The binder, a nanobody, covers a mostly helical surface of an Hpt domain-containing protein from Treponema sp. On this surface, leucine, methionine and phenylalanine side chains lie among glutamates, beside a helix that presents a glycine, an alanine, an arginine and a glutamine.

Target sequence: MSYYKKAEWIRPSFNSKFTGNENMETFNRTLALEMVGDEAELLQELERSFVYDKIFDIKTLENLEATDKLEAAAYVHSFKGAARQIAAEKAAFSGQKLEDVLRGKAQGDLKELNSEFSSMLSEAIEIIRKDIE

Starting binder sequence: EVQLVESGGRLVRTGGSLRLSCAASGRTLNDFGVGWFRQAPGKEREVVAAIVEGFGLIWHADFVKGRFTISRDNAKNTVYLQMNSLKPEDTAVYYCAAWMLDLARTKILAYWGQGTQVTVSS

All structures and binding effects described here are computed, and none has been measured. Residues are numbered sequentially along each chain, not by an antibody scheme. Each variant is made from and compared with the running best, initially the starting binder.

## Variant 1: F55L

F55L, in CDR2, is predicted to be neutral and is not kept. Like phenylalanine, leucine rests against target L46, S49, F50 and A82. It gains a backbone hydrogen bond to S49 but no longer reaches target Q85 or I86, and binder W99 loses its hydrogen bonds to Q85. Gains and losses may cancel.

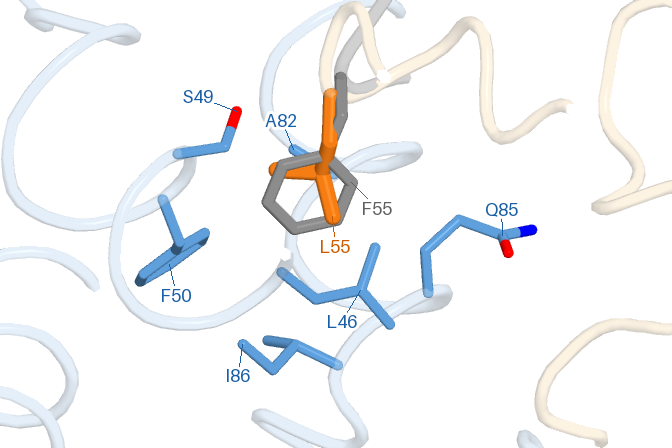
F55L beside target L46, F50 and A82, with the old side chain gray, the new one orange and target residues blue. Each close-up shows one of several predicted models, with close polar atoms joined by dashes; the text goes by what most predictions agree on, which may be fewer bonds.

## Variant 2: L57A/A104P

L57A/A104P is predicted to impair binding. In CDR2, alanine gives up the leucine's contacts with target E45 and L46, while the CDR3 proline meets target F93 and the binder shifts. The lost packing is a plausible cause, but neither substitution is tested alone.

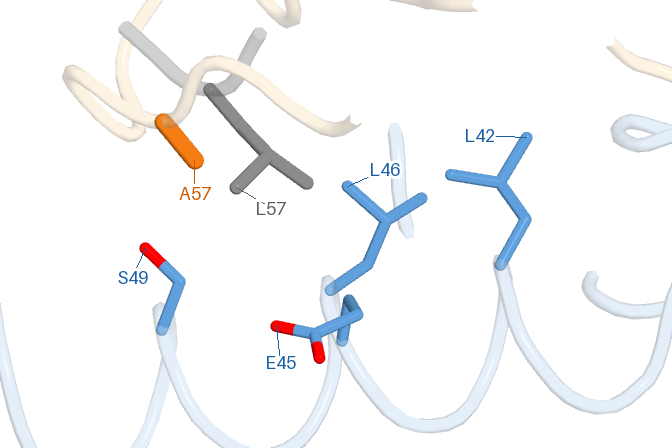
L57A with target L42, E45, L46 and S49.

## Variant 3: G54A

With G54A, in CDR2, predicted affinity rises sharply, and this becomes the running best. The backbone hydrogen bond to target K54 remains, and the added methyl group settles against target G81 and A82. These small residues probably leave a shallow hollow that alanine fills. Alanine may also make the loop less flexible.

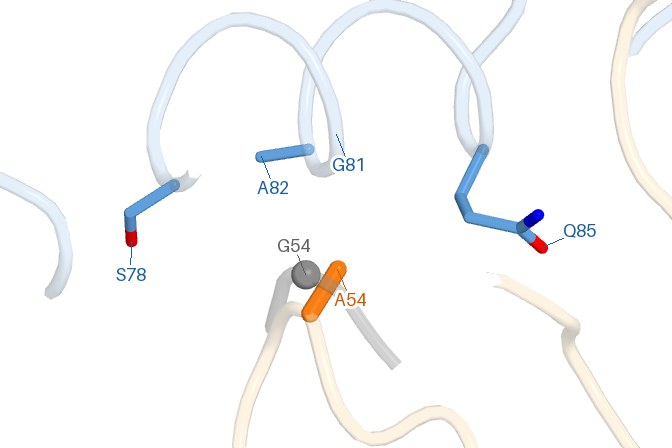
G54A beside target G81 and A82.

## Variant 4: A54R

A54R is predicted to destabilize the complex severely. Arginine hydrogen-bonds to target H77 and still touches G81, but loses the contact with target A82 and the backbone bond to target K54. A long, charged side chain seems unable to sit as closely as a methyl group.

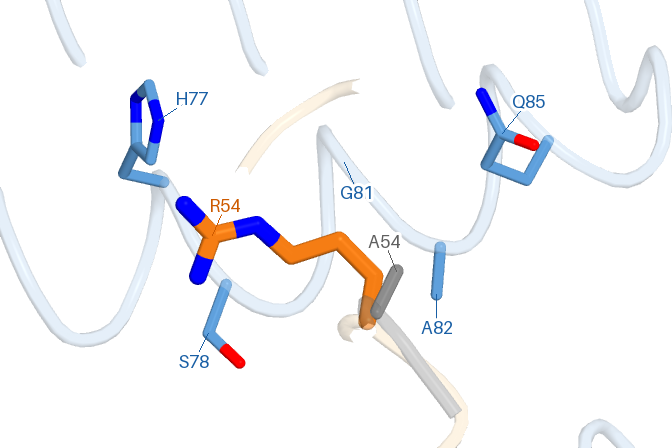
A54R with target H77, G81 and A82.

## Variant 5: L101D/I108T

Predicted binding is greatly reduced by L101D/I108T, in CDR3. Aspartate puts a negative charge near target E89, which the leucine touches. Threonine retains target M35 but loses L31 and E34, and the binder moves. Charge repulsion and reduced packing could both contribute.

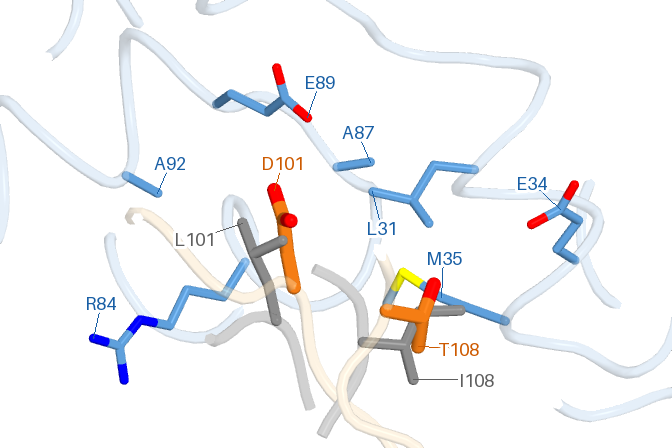
L101D/I108T among target L31, M35, R84 and E89.

## Variant 6: L57H

L57H is predicted to be strongly deleterious. Histidine touches target E45 and L46 just as leucine does, but binder A54 loses its bond to target K54 and its contact with A82. The more polar ring may fit poorly and disturb the rest of CDR2.

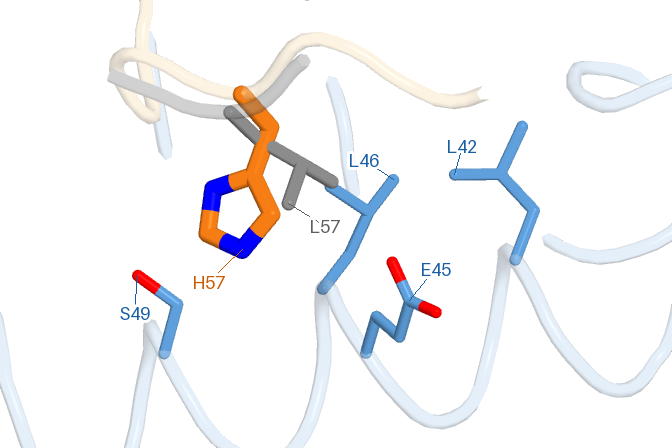
L57H next to target E45 and L46.

## Variant 7: L103M/R105V

L103M/R105V, in CDR3, leaves predicted binding unchanged and is not carried forward. Methionine covers the same target residues as leucine, R84, A92 and Q96, as might be expected of a similarly sized nonpolar side chain. Position 105 only grazes the target either way.

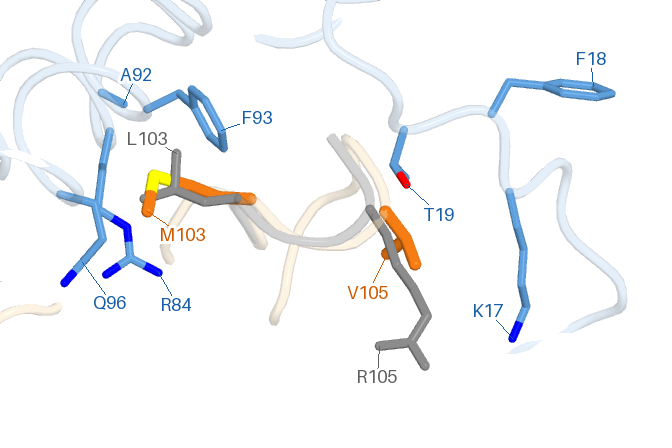
L103M/R105V with target T19, R84, A92 and Q96.

## Variant 8: M100Q/D102N

Predicted affinity falls with M100Q/D102N, also in CDR3. Glutamine replaces methionine's packing against target R84 with a hydrogen bond, position 102 loses its faint contact with that arginine, and the binder shifts. Removing a negative charge near R84 may matter, though the two effects are not separated here.

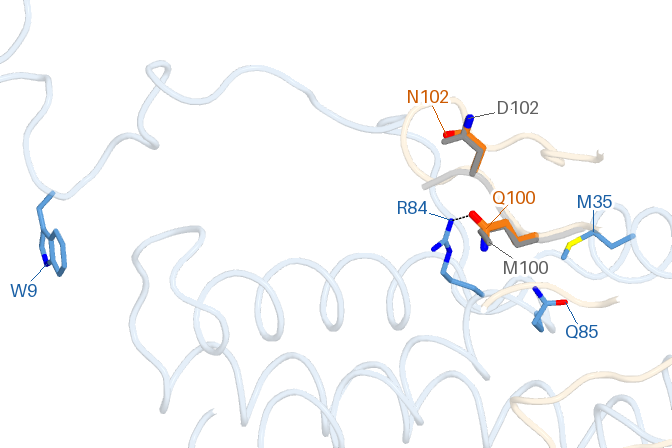
M100Q/D102N near target R84 and Q85.

## Variant 9: F55L/L57V

F55L/L57V is predicted to improve binding, and both substitutions join G54A in the running best. Leucine again trades contact with target Q85 and I86 for a backbone hydrogen bond to target S49, while valine preserves the contacts with target E45 and L46. The binder repositions, and its A54 leaves target A82. Since F55L is neutral in the starting binder, its effect may depend on its neighbors.

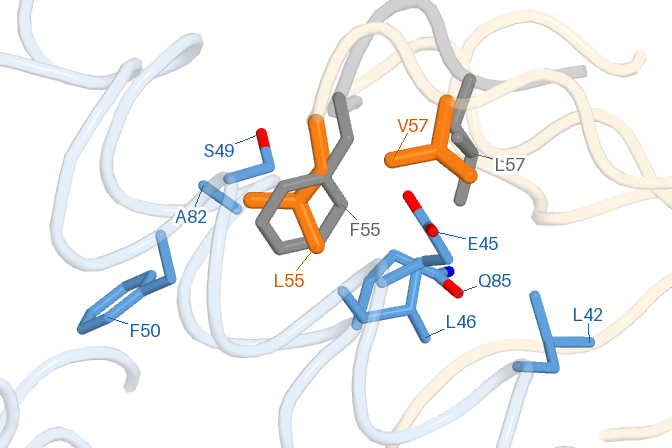
F55L/L57V against target E45, L46, S49 and F50.

## Variant 10: L55F

The reversion L55F is predicted to be deleterious. Phenylalanine regains target Q85 and I86 and keeps the bond to S49, so the contacts do not explain the decline. The comparison does show that, alongside binder A54 and V57, the predictions prefer leucine.

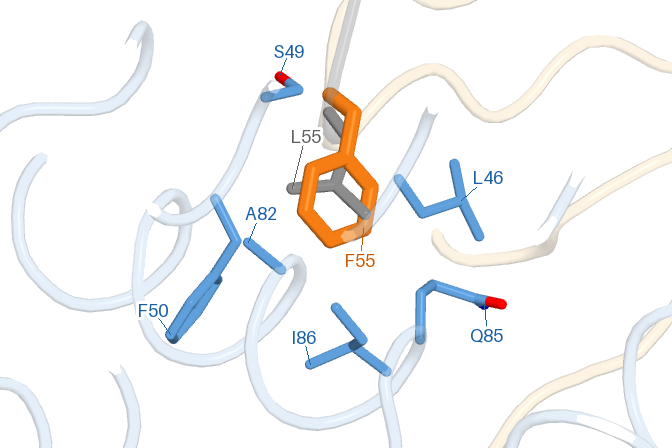
L55F with target S49, Q85 and I86.

## Variant 11: T106S

Predicted binding is unchanged by T106S, in CDR3, so threonine stays. Threonine only brushes target F18, whereas serine hydrogen-bonds to target E89. That gain may be offset nearby, where binder M100, L101 and L103 each give up some contact.

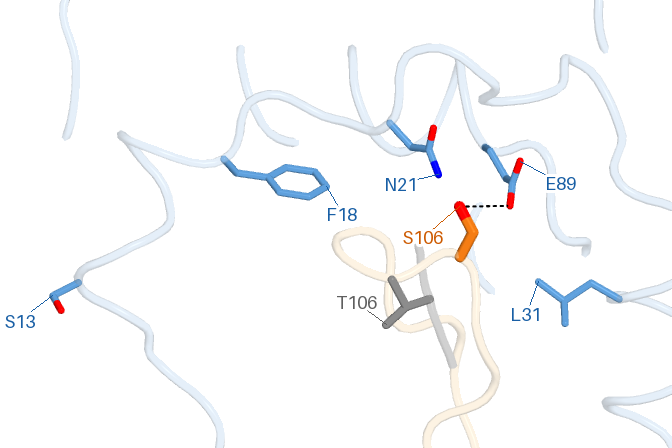
T106S near target F18 and E89.

## Variant 12: G33H

G33H, in CDR1, is predicted to impair binding greatly. Glycine hardly meets target Q85, while histidine lies against target M35 and Q85 and bonds to the latter's backbone. However, binder W99 loses its hydrogen bonds to Q85, and binder W59 leaves target E45. The ring probably crowds out better interactions than it supplies.

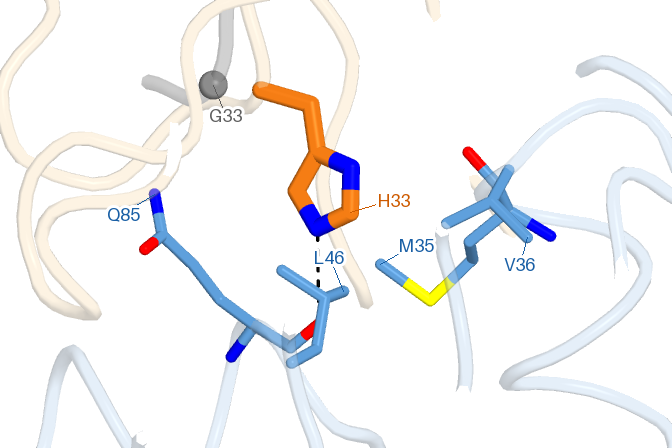
G33H beside target M35 and Q85.

## Variant 13: V52I/L55F

V52I/L55F, in CDR2, is predicted to destabilize the complex. Isoleucine touches target L46 and Q85 as valine does, and phenylalanine extends to target Q85 and I86. Hydrogen bonds to target S49 and K54 disappear, as does the one from the side chain of binder W99 to Q85. L55F is unfavorable alone, so V52I is not necessarily at fault.

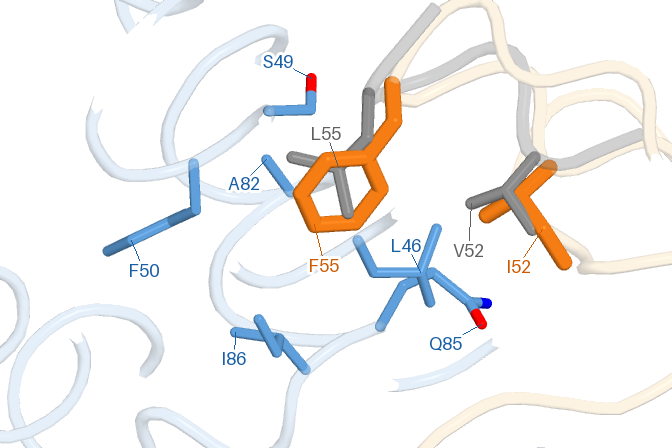
V52I/L55F with target L46, F50 and Q85.

## Variant 14: L55Y

With L55Y, predicted affinity falls steeply. Tyrosine keeps leucine's packing partners but exchanges the bond to target S49 for one to the backbone of target A82, and binder A54 loses target G81. This largely nonpolar pocket may accommodate a bulky, hydroxyl-bearing ring poorly.

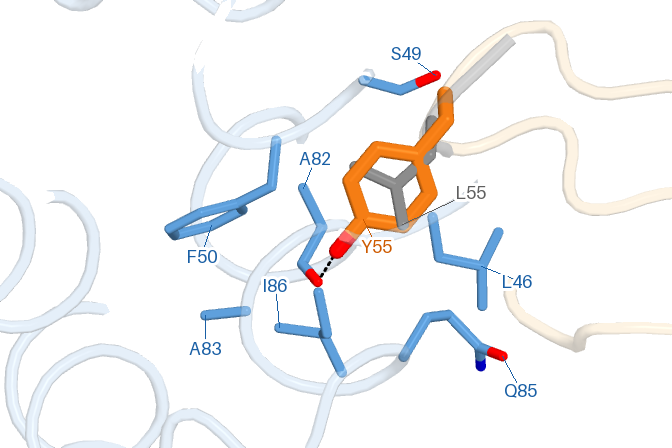
L55Y among target L46, S49, F50 and A82.

## Variant 15: R105I/I108S

R105I/I108S is predicted to be neutral, and the running best stands. Position 105 loses its marginal contact with target F18, and serine gives up most of the packing of binder I108 against target L31, E34 and M35. That packing appears dispensable, which points to L101D as the likelier problem in variant 5.

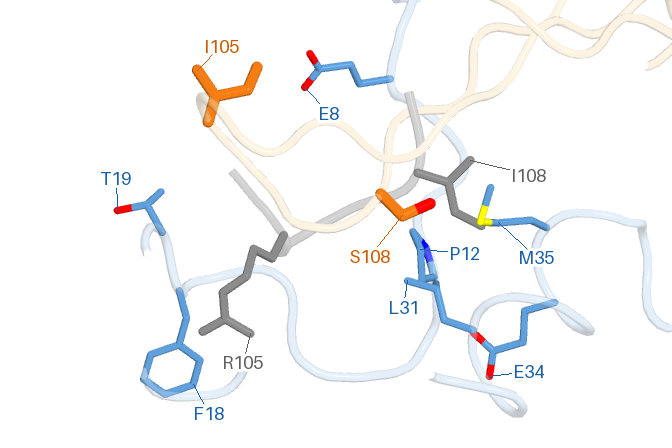
R105I/I108S with target F18, L31, E34 and M35.

## Variant 16: L103E

Predicted affinity holds steady with L103E, which is not adopted. As the binder shifts, glutamate forms a salt bridge with target R84 and touches target E89, A92 and F93, leaving Q96. The cost of desolvating a charge near E89 may cancel the benefit of the bridge.

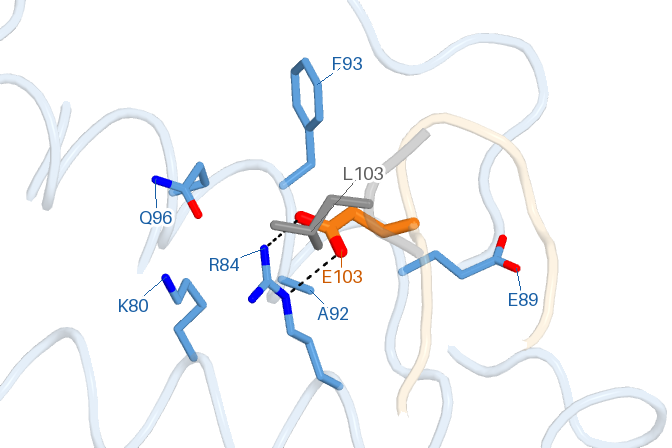
L103E beside target R84, E89, A92 and F93.

## Variant 17: M100Q

M100Q alone is predicted to be neutral and is not retained. Glutamine lies against target R84 as methionine does and adds a hydrogen bond, with a shift of the binder. This casts suspicion on D102N in variant 8, although the CDR2 background differs.

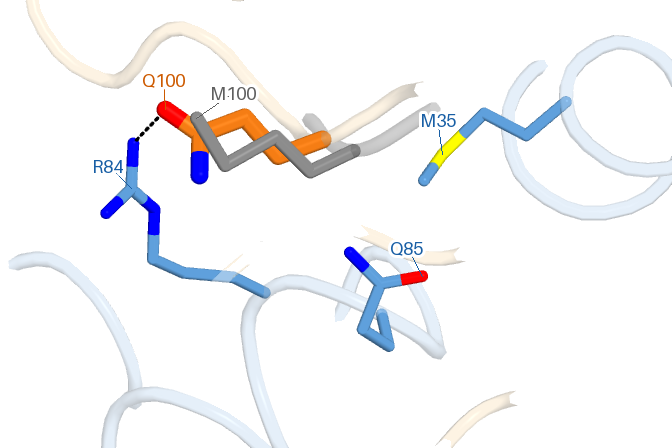
M100Q with target M35, R84 and Q85.

## What the target wants

The best design overall is variant 9, which carries G54A/F55L/L57V. Its predicted binding is greatly improved over the start, and its interface is modelled with confidence.

Final binder sequence: EVQLVESGGRLVRTGGSLRLSCAASGRTLNDFGVGWFRQAPGKEREVVAAIVEALGVIWHADFVKGRFTISRDNAKNTVYLQMNSLKPEDTAVYYCAAWMLDLARTKILAYWGQGTQVTVSS

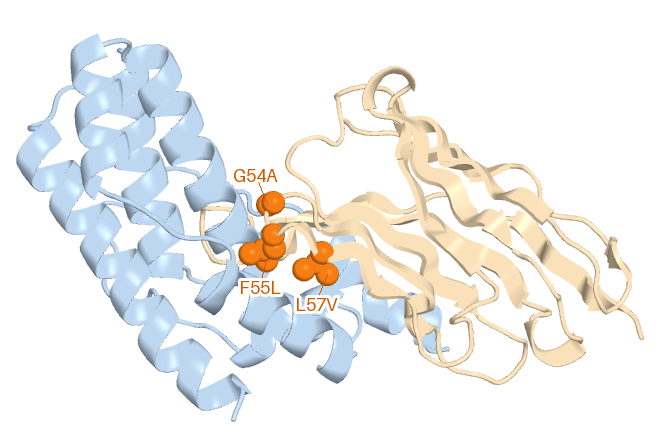
The final complex, with the target pale blue, the binder pale orange and the G54A/F55L/L57V side chains as orange spheres.

The predictions favor compact, nonpolar side chains in CDR2: alanine at 54 against target G81, leucine at 55 among target L46, F50 and A82, and an aliphatic residue such as valine at 57 over target E45 and L46. Binder V52 and W59 extend this patch. Binder W99 engages target M35 and Q85, and binder D31 bonds to target H77, though neither is varied.

In CDR3, the predictions support keeping leucine at 101 against target R84 and E89 and, more tentatively, aspartate at 102. Positions 100, 103, 105, 106 and 108 each tolerate change without predicted gain.

The substitutions to avoid are arginine at 54, histidine at 57, aromatic rings at 55 (especially tyrosine), histidine in place of glycine at 33, and probably a negative charge at 101. On this surface, a close fit that preserves existing interactions is predicted to count for more than an added hydrogen bond or salt bridge.